The target is a cellulose synthase from Burkholderiaceae, possibly a single domain of it: MPTVVDVLLEQHLSPQWRGMLRALAAEFEAQLDRDELRQLMFRIGARFAAEHPLPACESTAELSDALNARWAPIQWGCVELADAGEYLRIIHYGAPLQAFGGEALVWTPAFLQGAYQAWLDAMGAAQLTVMQAGGPGDGYALEFHLARANA

The starting binder is a nanobody (VHH): EVQLLESGGGEVQPGGSLRLSCAASGFTFEDYTLSWYRQAPGKQREWVSVINSEGNPSYAESVKGRFTISRDNAKNTLYLQMSSLRAEDTAVYYCAKYEFWLTRLGTRMRYYWGQGTLVTVKP

The predicted pose of the binder on its target:
């Protein structure tokens, strides 16, 4: 049974853009393979982050607040950060990636991966890599891990 | 004790150039990512540029193409070459060392800041 939050998220997806974004995704998929699509979305995410820099953050609470100050006003959901031993979980809820269609969820989350990576690089955490964890499911909760890159 | 000391600030005309320096001590300089931040009156401190231990730089969009960050590991010195300066570049510029660790006890973050050097671009 959908929650009230789920219904409201669907109502915020503008009909003005819905058909156009689905057509855009379909054309991209006709021209590019999955890895190329992920790389494109990663770079788009990095550009987004560069245009919306974070303030200095000295705790995960401050980082979470700074990130949500970027997502909430544009209705791109919210993020939760959770320590998990020697990696940090980045869990993004409610990004409107369904606008590109459900089948595009195999590549559209790379936008978030790129944005998070670019923000963390700009803060000086460049030895750490953001990788998507698990599958996208229905796209409501997308998880990424921030961890040390492979040696 | 980590110490960062900025210098090279001053007054310039629009379109002018300045080179900022940051003398660092109290840590193994070559092992760490270093950055520049700036703070204009009444505004939050904002990121300007970063350079990692391998010498790879990144820039805020507002300064890209005008500012160049570099490091001299032999002199333990970080630089910011600023050109094509504009009125909106007027700020106190801070050198920063950011430490971000993933530990078994949780994520740790800490900034070490210099005292800043004032850059004024006069109309």
């Amino acid at each position: 049974m959908p929650t009230v939050v789920d219904v409201l998220l669907e109502q915020h997806l503008s009909p003005q853009w819905r058909g156009m974004l689905r057509a855009l995704a379909a054309e991209f998929e006709a021209q590019l393979d999955r890895d190329e699509l992920r790389q494109l979305m990663f770079r788009i995410g990095a550009r987004f982050a560069a245009e919306h820099p974070l303030p200095a953050c000295e705790s995960t609470a401050e980082l979470s607040d700074a990130l949500n100050a970027r997502w909430a006003p544009i209705q791109w959901g919210c993020v939760e950060l959770a320590d998990a031993g020697e990696y940090l979980r980045i869990i993004h809820y409610g990004a409107p990636l369904q606008a590109f269609g459900g089948e595009a969820l195999v590549w559209t989350p790379a936008f978030l991966q790129g944005a998070y990576q670019a923000w963390l690089d700009a803060m000086g955490a460049a030895q750490l890599t953001v990788m998507q964890a698990g599958g996208p499911g229905d796209g409501y909760a997308l998880e990424f891990h921030l961890a040390r890159a492979n040696a | 004790e980590v110490q960062l000391l900025e210098s090279g600030g001053g007054e310039v005309q629009p379109g002018g150039s300045l080179r900022l320096s940051c003398a660092a001590s109290g840590f193994t300089f070559e092992d760490y990512t270093l950055s520049w931040y700036r703070q204009a009156p009444g505004k939050q401190r904002e990121w300007v540029s970063v350079i990692n231990s391998e010498g790879n730089p990144s820039y805020a969009e507002s300064v890209k193409g005008r500012f160049t960050i570099s490091r001299d590991n032999a002199k333990n010195t970080l630089y910011l070459q600023m050109s094509s300066l504009r009125a909106e570049d007027t700020a106190v510029y801070y050198c920063a060392k950011y430490e971000f660790w993933l530990t078994r006890l949780g994520t740790r973050m800490r900034y070490y800041w210099g005292q800043g050097t004032l850059v004024t671009v006069k109309p």

The site includes target residues A56 to L63, D83 to Y87, L120 to L128, and L146. The nanobody reaches them mainly through CDR3, with help from its T33, W47 and V50. Each chain is numbered sequentially, without an antibody scheme, and all mutations are in the binder. Nothing here was measured: structures and binding effects alike are computational predictions. Each mutant is made from, and compared with, the best design so far, called the parent sequence.

What does Y98I, at the base of CDR3, do to binding? The mutant is predicted to bind much more weakly. Y98 rests against target M123 and G124, and with isoleucine there the nanobody cannot be placed reliably. A side chain that branches close to the backbone may fit this spot poorly. The parent sequence stays.

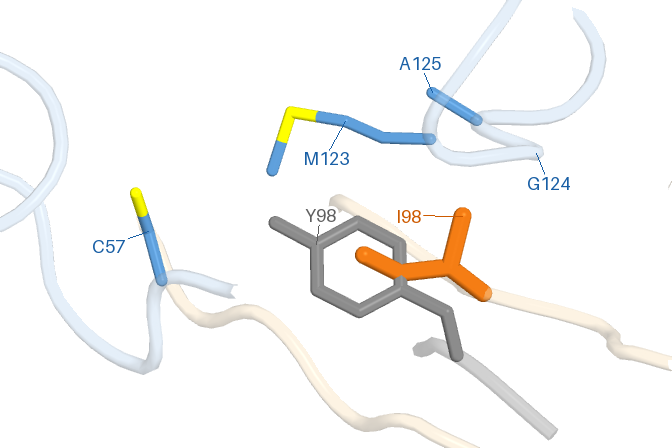
Y98I is shown with the old side chain in gray, the new one in orange, and target C57, M123, G124 and A125 in blue. Dashes in these pictures mark polar contacts in a single prediction; the text goes by what most predictions agree on, which may be fewer bonds.

How does a mutant with D31G in CDR1 and T107S and Y111K in CDR3 fare? It comes out far behind in the prediction, with no dependable binding geometry. D31 only grazes target Q127, but T107 touches target T60 and hydrogen-bonds to target D83, while Y111 covers target A56 and E58. Losing the threonine methyl or the aromatic ring could matter, though the effects cannot be separated.

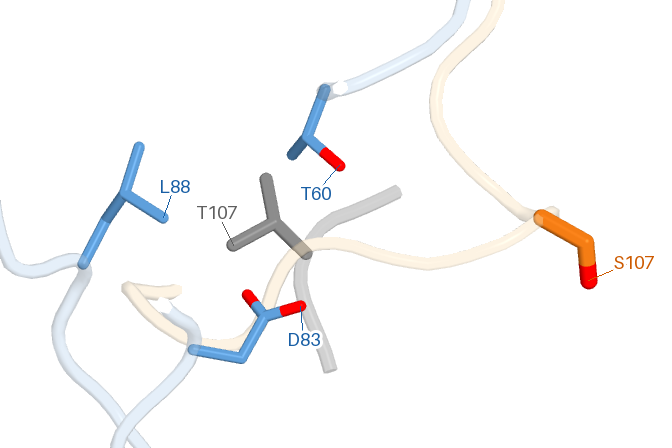
T107S is shown near target T60, D83 and L88, with the mutant overlaid on the parent's pose.

What about T107Q alone? It is predicted to impair binding severely, and no convincing complex emerges. Glutamine can also form hydrogen bonds, but its polar group sits farther from the backbone. The shorter threonine probably suits the space between target T60 and D83.

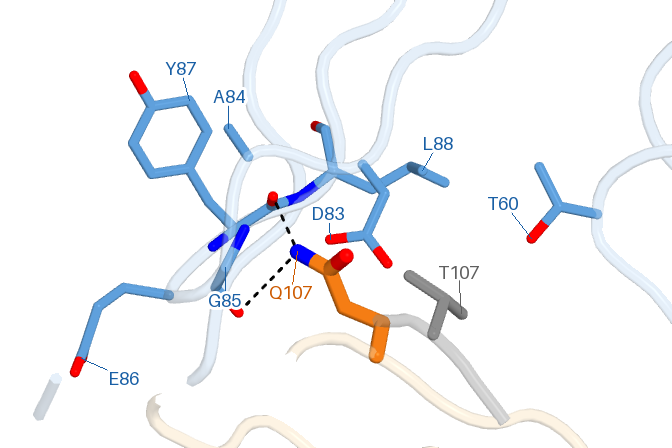
T107Q is shown with target T60 and the stretch from D83 to L88.

Back at the base of CDR3, what is the effect of Y98A? This mutant is predicted to bind much more tightly and becomes the parent sequence. A98 gives up target G124 but still touches target M123. Binder F100 and M109 now reach that methionine too, and M109 also meets target C57. Removing the ring seems to let its neighbors close around the methionine, which the bulkier isoleucine may not have allowed.

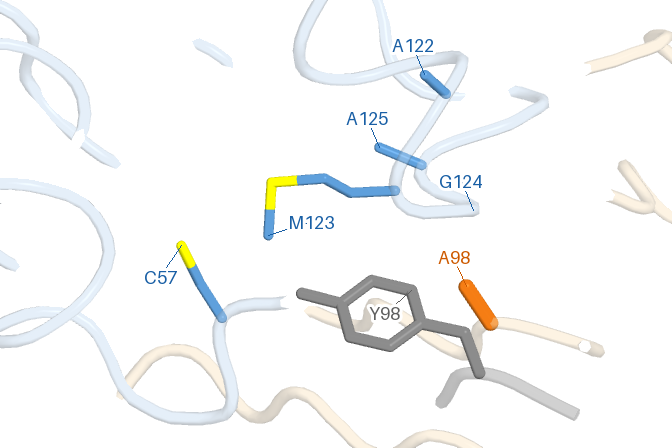
Y98A is shown beside target C57 and A122 to A125.

What follows from pairing L105S with M109I in CDR3? The pair is predicted to improve binding, and both mutations are carried forward. Position 105 has no lasting contact with the target before or after, so serine may simply suit an exposed spot. I109 keeps methionine's contacts with target E58, S59 and M123 but loses those with C57, T60 and L63. The contacts do not explain the gain, and neither mutation can be credited alone.

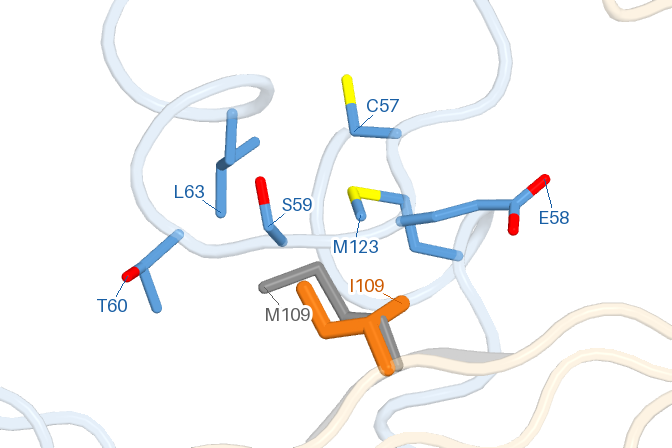
M109I is shown among target C57 to T60, L63 and M123.

How do the CDR3 mutations F100L, L102V and Y111W act together? The mutant comes out ahead in the prediction and is the new parent sequence. F100 reached target L120, L128 and L146, whereas L100 lies along target M123 to A125 and makes a backbone-to-backbone hydrogen bond with target G124. V102 keeps target E86 and Y87 but releases L128, L146 and A147. W111 retains target A56, adds M123 and hydrogen-bonds to the backbone of C57, a role suited to its broad ring and NH group.

Elsewhere, binder D31 gains a hydrogen bond to target Q127, and binder Y32 settles against target G124 and A126. Binder T33, Y37 and W47 lose their contacts with target G124, A56 and A122, respectively. The interface appears to trade some hydrophobic packing for a closer fit to the target's loops, with the credit belonging to the set.

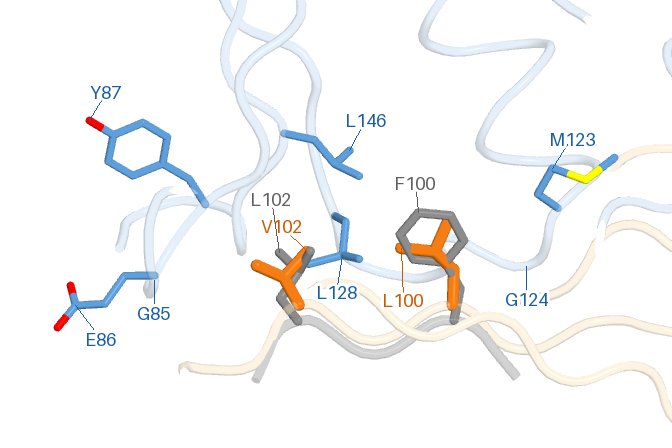
F100L and L102V are shown with target E86, Y87, M123, G124, L128 and L146.

What happens with Y32G in CDR1 and R104I in CDR3? They are predicted to diminish binding sharply, leaving the nanobody's position uncertain. Glycine removes the ring that lay against target G124 and A126 and may loosen CDR1. R104 only brushes target G85, which makes the lost tyrosine the likelier cause, although this mutant does not isolate it.

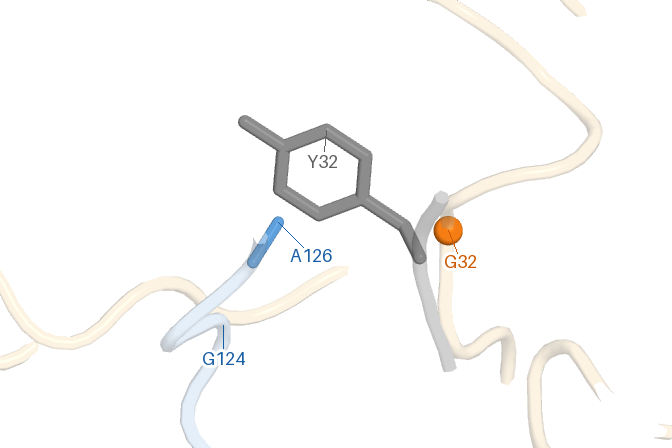
Y32G is shown beside target G124 and A126, with the mutant superimposed on the parent's pose.

Where does D31L, in CDR1, leave the design? Predicted binding is about the same, so the parent sequence is kept. Leucine replaces the hydrogen bond to target Q127 with a packing contact on the same residue. That bond therefore seems replaceable.

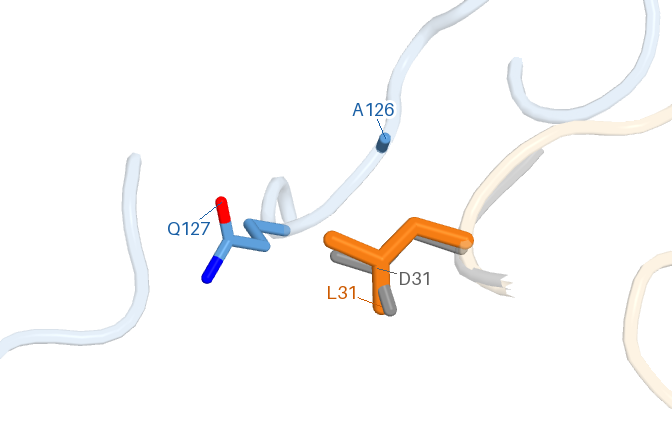
D31L is shown next to target A126 and Q127.

What is the result of S58G in CDR2 with T107F and I109E in CDR3? The mutant is predicted to bind far more weakly, and its placement is unreliable. In the parent, binder S58 touches target A50 and hydrogen-bonds to its backbone. T107 sits against target T60 and L88 while bonding to D83, and I109 contacts target E58, S59 and L63. Each mutation could hurt: glycine and phenylalanine both remove a hydroxyl, and glutamate brings a negative charge near target E58.

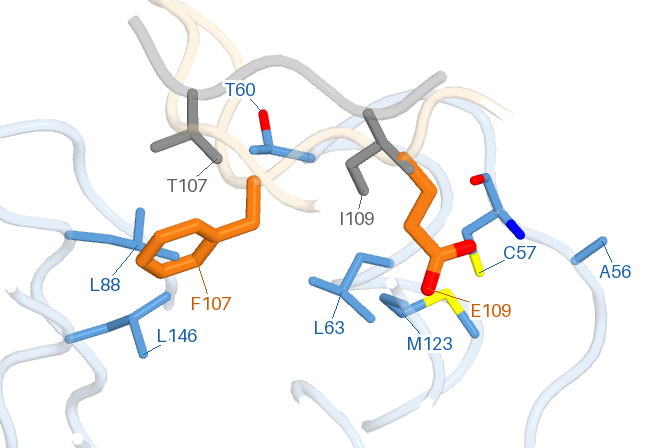
T107F and I109E are shown near target C57, T60, L63, L88 and M123, with the mutant overlaid on the parent's pose.

How does binding respond to D31N and Y32K in CDR1? This pair falls far behind in the prediction and yields no trustworthy complex. Asparagine could in principle still bond to target Q127, and position 31 tolerated leucine. Suspicion thus falls on Y32K, since a flexible, charged chain may substitute poorly for a flat ring over target G124 and A126.

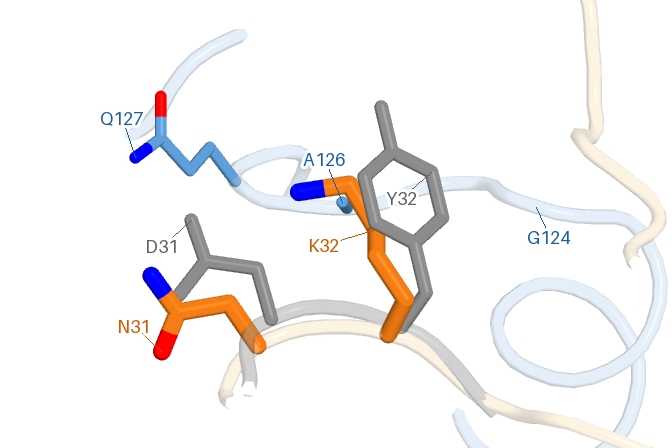
D31N and Y32K are shown with target G124, A126 and Q127, the mutant being placed in the parent's pose.

What do L100F and W111L do in CDR3? They are predicted to impair binding greatly, and no clear arrangement is found. Leucine cannot supply tryptophan's side-chain hydrogen bond to target C57 and offers less surface to target A56 and M123. Phenylalanine was workable at 100 in earlier parents, but here it might disturb the backbone bond to target G124. Either mutation, or both, could be responsible.

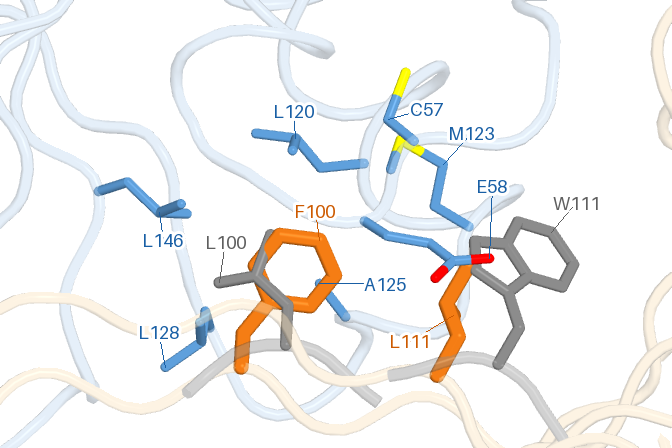
L100F and W111L are shown among target C57, E58, L120, M123, A125, L128 and L146.

And if CDR3 carries E99I and I109K? The prediction puts this mutant far behind, without a settled binding mode. E99 makes only glancing contact with target M123 and G124, though it may help shape the loop. Lysine at 109 might look like a partner for target E58, but it also puts a charge where isoleucine met the nonpolar target L63. That cost is plausible but not isolated.

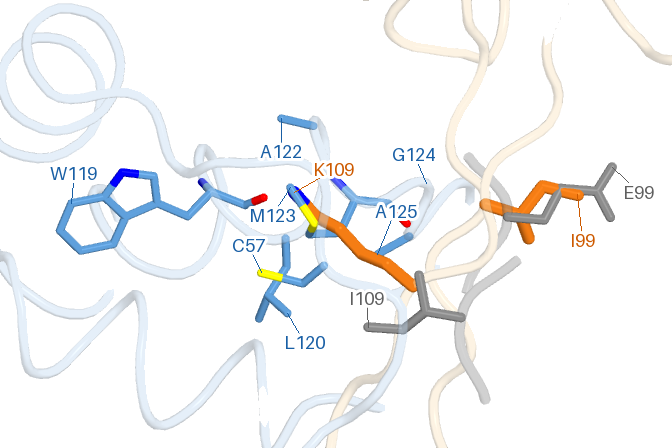
I109K and E99I are shown near target C57, W119, L120 and A122 to A125, with the mutant superimposed on the parent's pose.

How does D31K in CDR1 combine with E99D in CDR3? The mutant is predicted to bind much more weakly. The nanobody shifts on the target, the hydrogen bond from position 31 to target Q127 disappears, and neither new residue holds a stable contact. The charge reversal or the shorter acid could drive the shift, and the contacts do not say which.

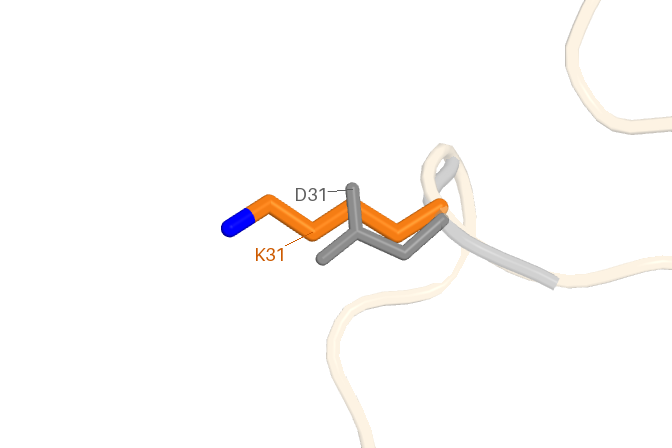
D31K is shown with the parent overlaid on the mutant's pose, and no target residue is near enough to draw.

What does I109V, which removes a single carbon from CDR3, do? It is predicted to diminish binding greatly. V109 still touches target E58 and picks up M123, but loses S59 and L63. Binder T107 also loses contact with target T60. Isoleucine's extra reach apparently helps seat this part of the loop against the target helix, so being hydrophobic is probably not enough.

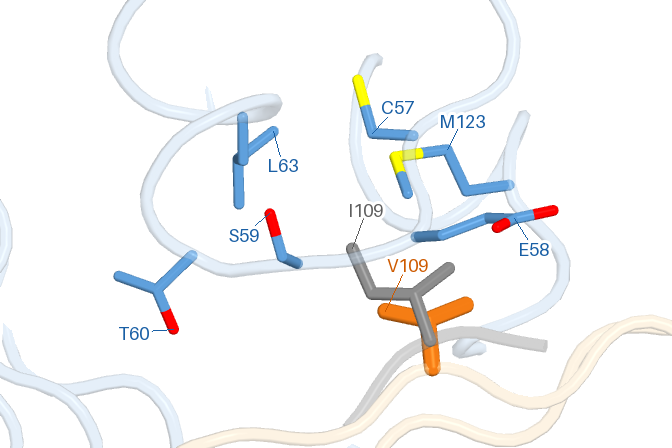
I109V is shown with target C57 to T60, L63 and M123.

What comes of L100K together with V102A in CDR3? The mutant comes out far behind in the prediction and cannot be positioned with confidence. Lysine introduces a charge where L100 lay along the nonpolar target M123 to A125, and alanine has less surface to offer target E86 and Y87. Both could weaken the packing.

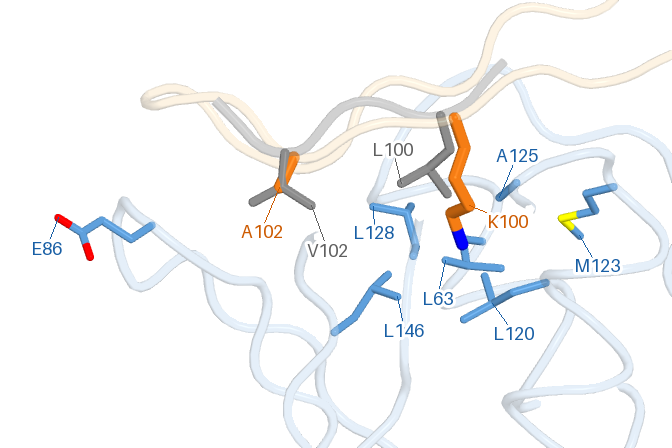
L100K and V102A are shown among target L63, E86, L120, M123, A125, L128 and L146.

How does T107P affect the design? It is predicted to impair binding heavily, with no reliable complex. Proline has neither a hydroxyl nor a backbone NH, so it is unlikely to reproduce threonine's hydrogen bonds to target D83. Its ring may also distort CDR3.

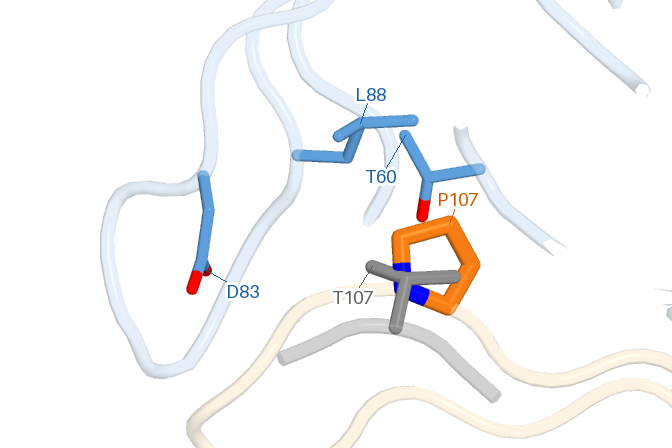
T107P is shown beside target T60, D83 and L88.

What is the effect of A98K with V102L in CDR3? This mutant is predicted to bind far more weakly, and the parent sequence stands. K98 still touches target M123, but binder W111 no longer does. L102 exchanges target Y87 for L128 and L146, and binder T107 loses target L88. Earlier parents accommodated leucine at 102, so crowding by lysine is a reasonable suspect, though the two mutations are not separated.

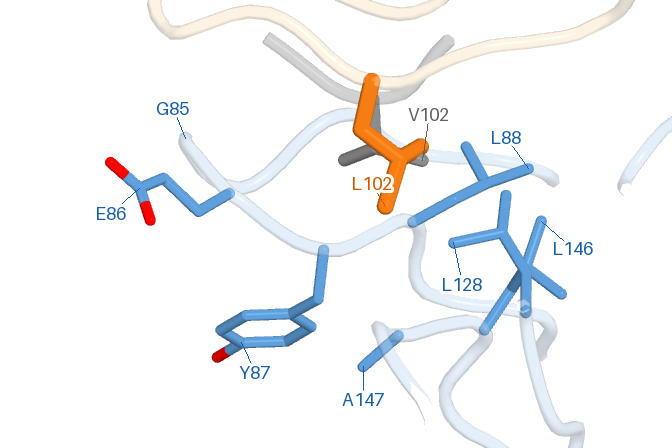
V102L is shown with target G85 to L88, L128, L146 and A147.

The best design overall carries Y98A, F100L, L102V, L105S, M109I and Y111W. It is predicted to bind much more tightly than the start, through a confidently modelled interface. Its sequence is: EVQLLESGGGEVQPGGSLRLSCAASGFTFEDYTLSWYRQAPGKQREWVSVINSEGNPSYAESVKGRFTISRDNAKNTLYLQMSSLRAEDTAVYYCAKAELWVTRSGTRIRWYWGQGTLVTVKP

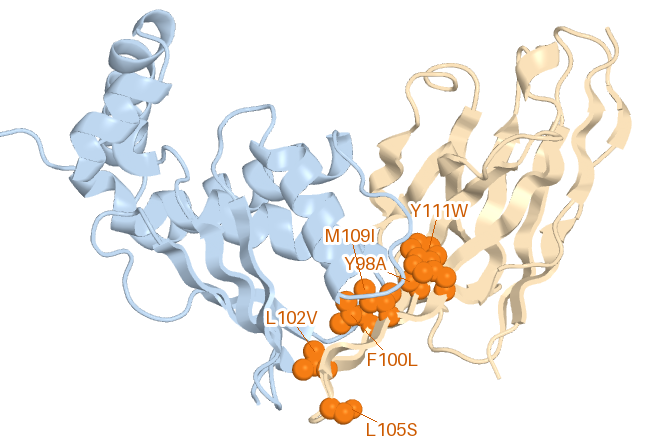
The whole final complex is shown with the target in pale blue, the binder in pale orange, and side chains that differ from the start as orange spheres.

Against this target, the predictions favor a CDR3 that fits closely around target M123 and hydrogen-bonds to the nearby loops. Single mutations give the clearest support for a small alanine at binder position 98, threonine at 107 to engage target D83, and isoleucine over valine at 109 to reach target S59 and L63. Combined mutations support leucine at 100 along target M123 to A125, valine at 102 against target E86 and Y87, and tryptophan at 111 bonding to the backbone of target C57. In CDR1, they support tyrosine at 32 over target G124 and A126, while position 31 accepts either aspartate or leucine.

The predictions argue against bulk at binder position 98, replacing T107, shortening I109, and removing the rings at 32 or 111. They also caution against new charges at 32, 98, 100, 109 or 111: every mutant carrying one is predicted to bind far more weakly, although each has other mutations as well.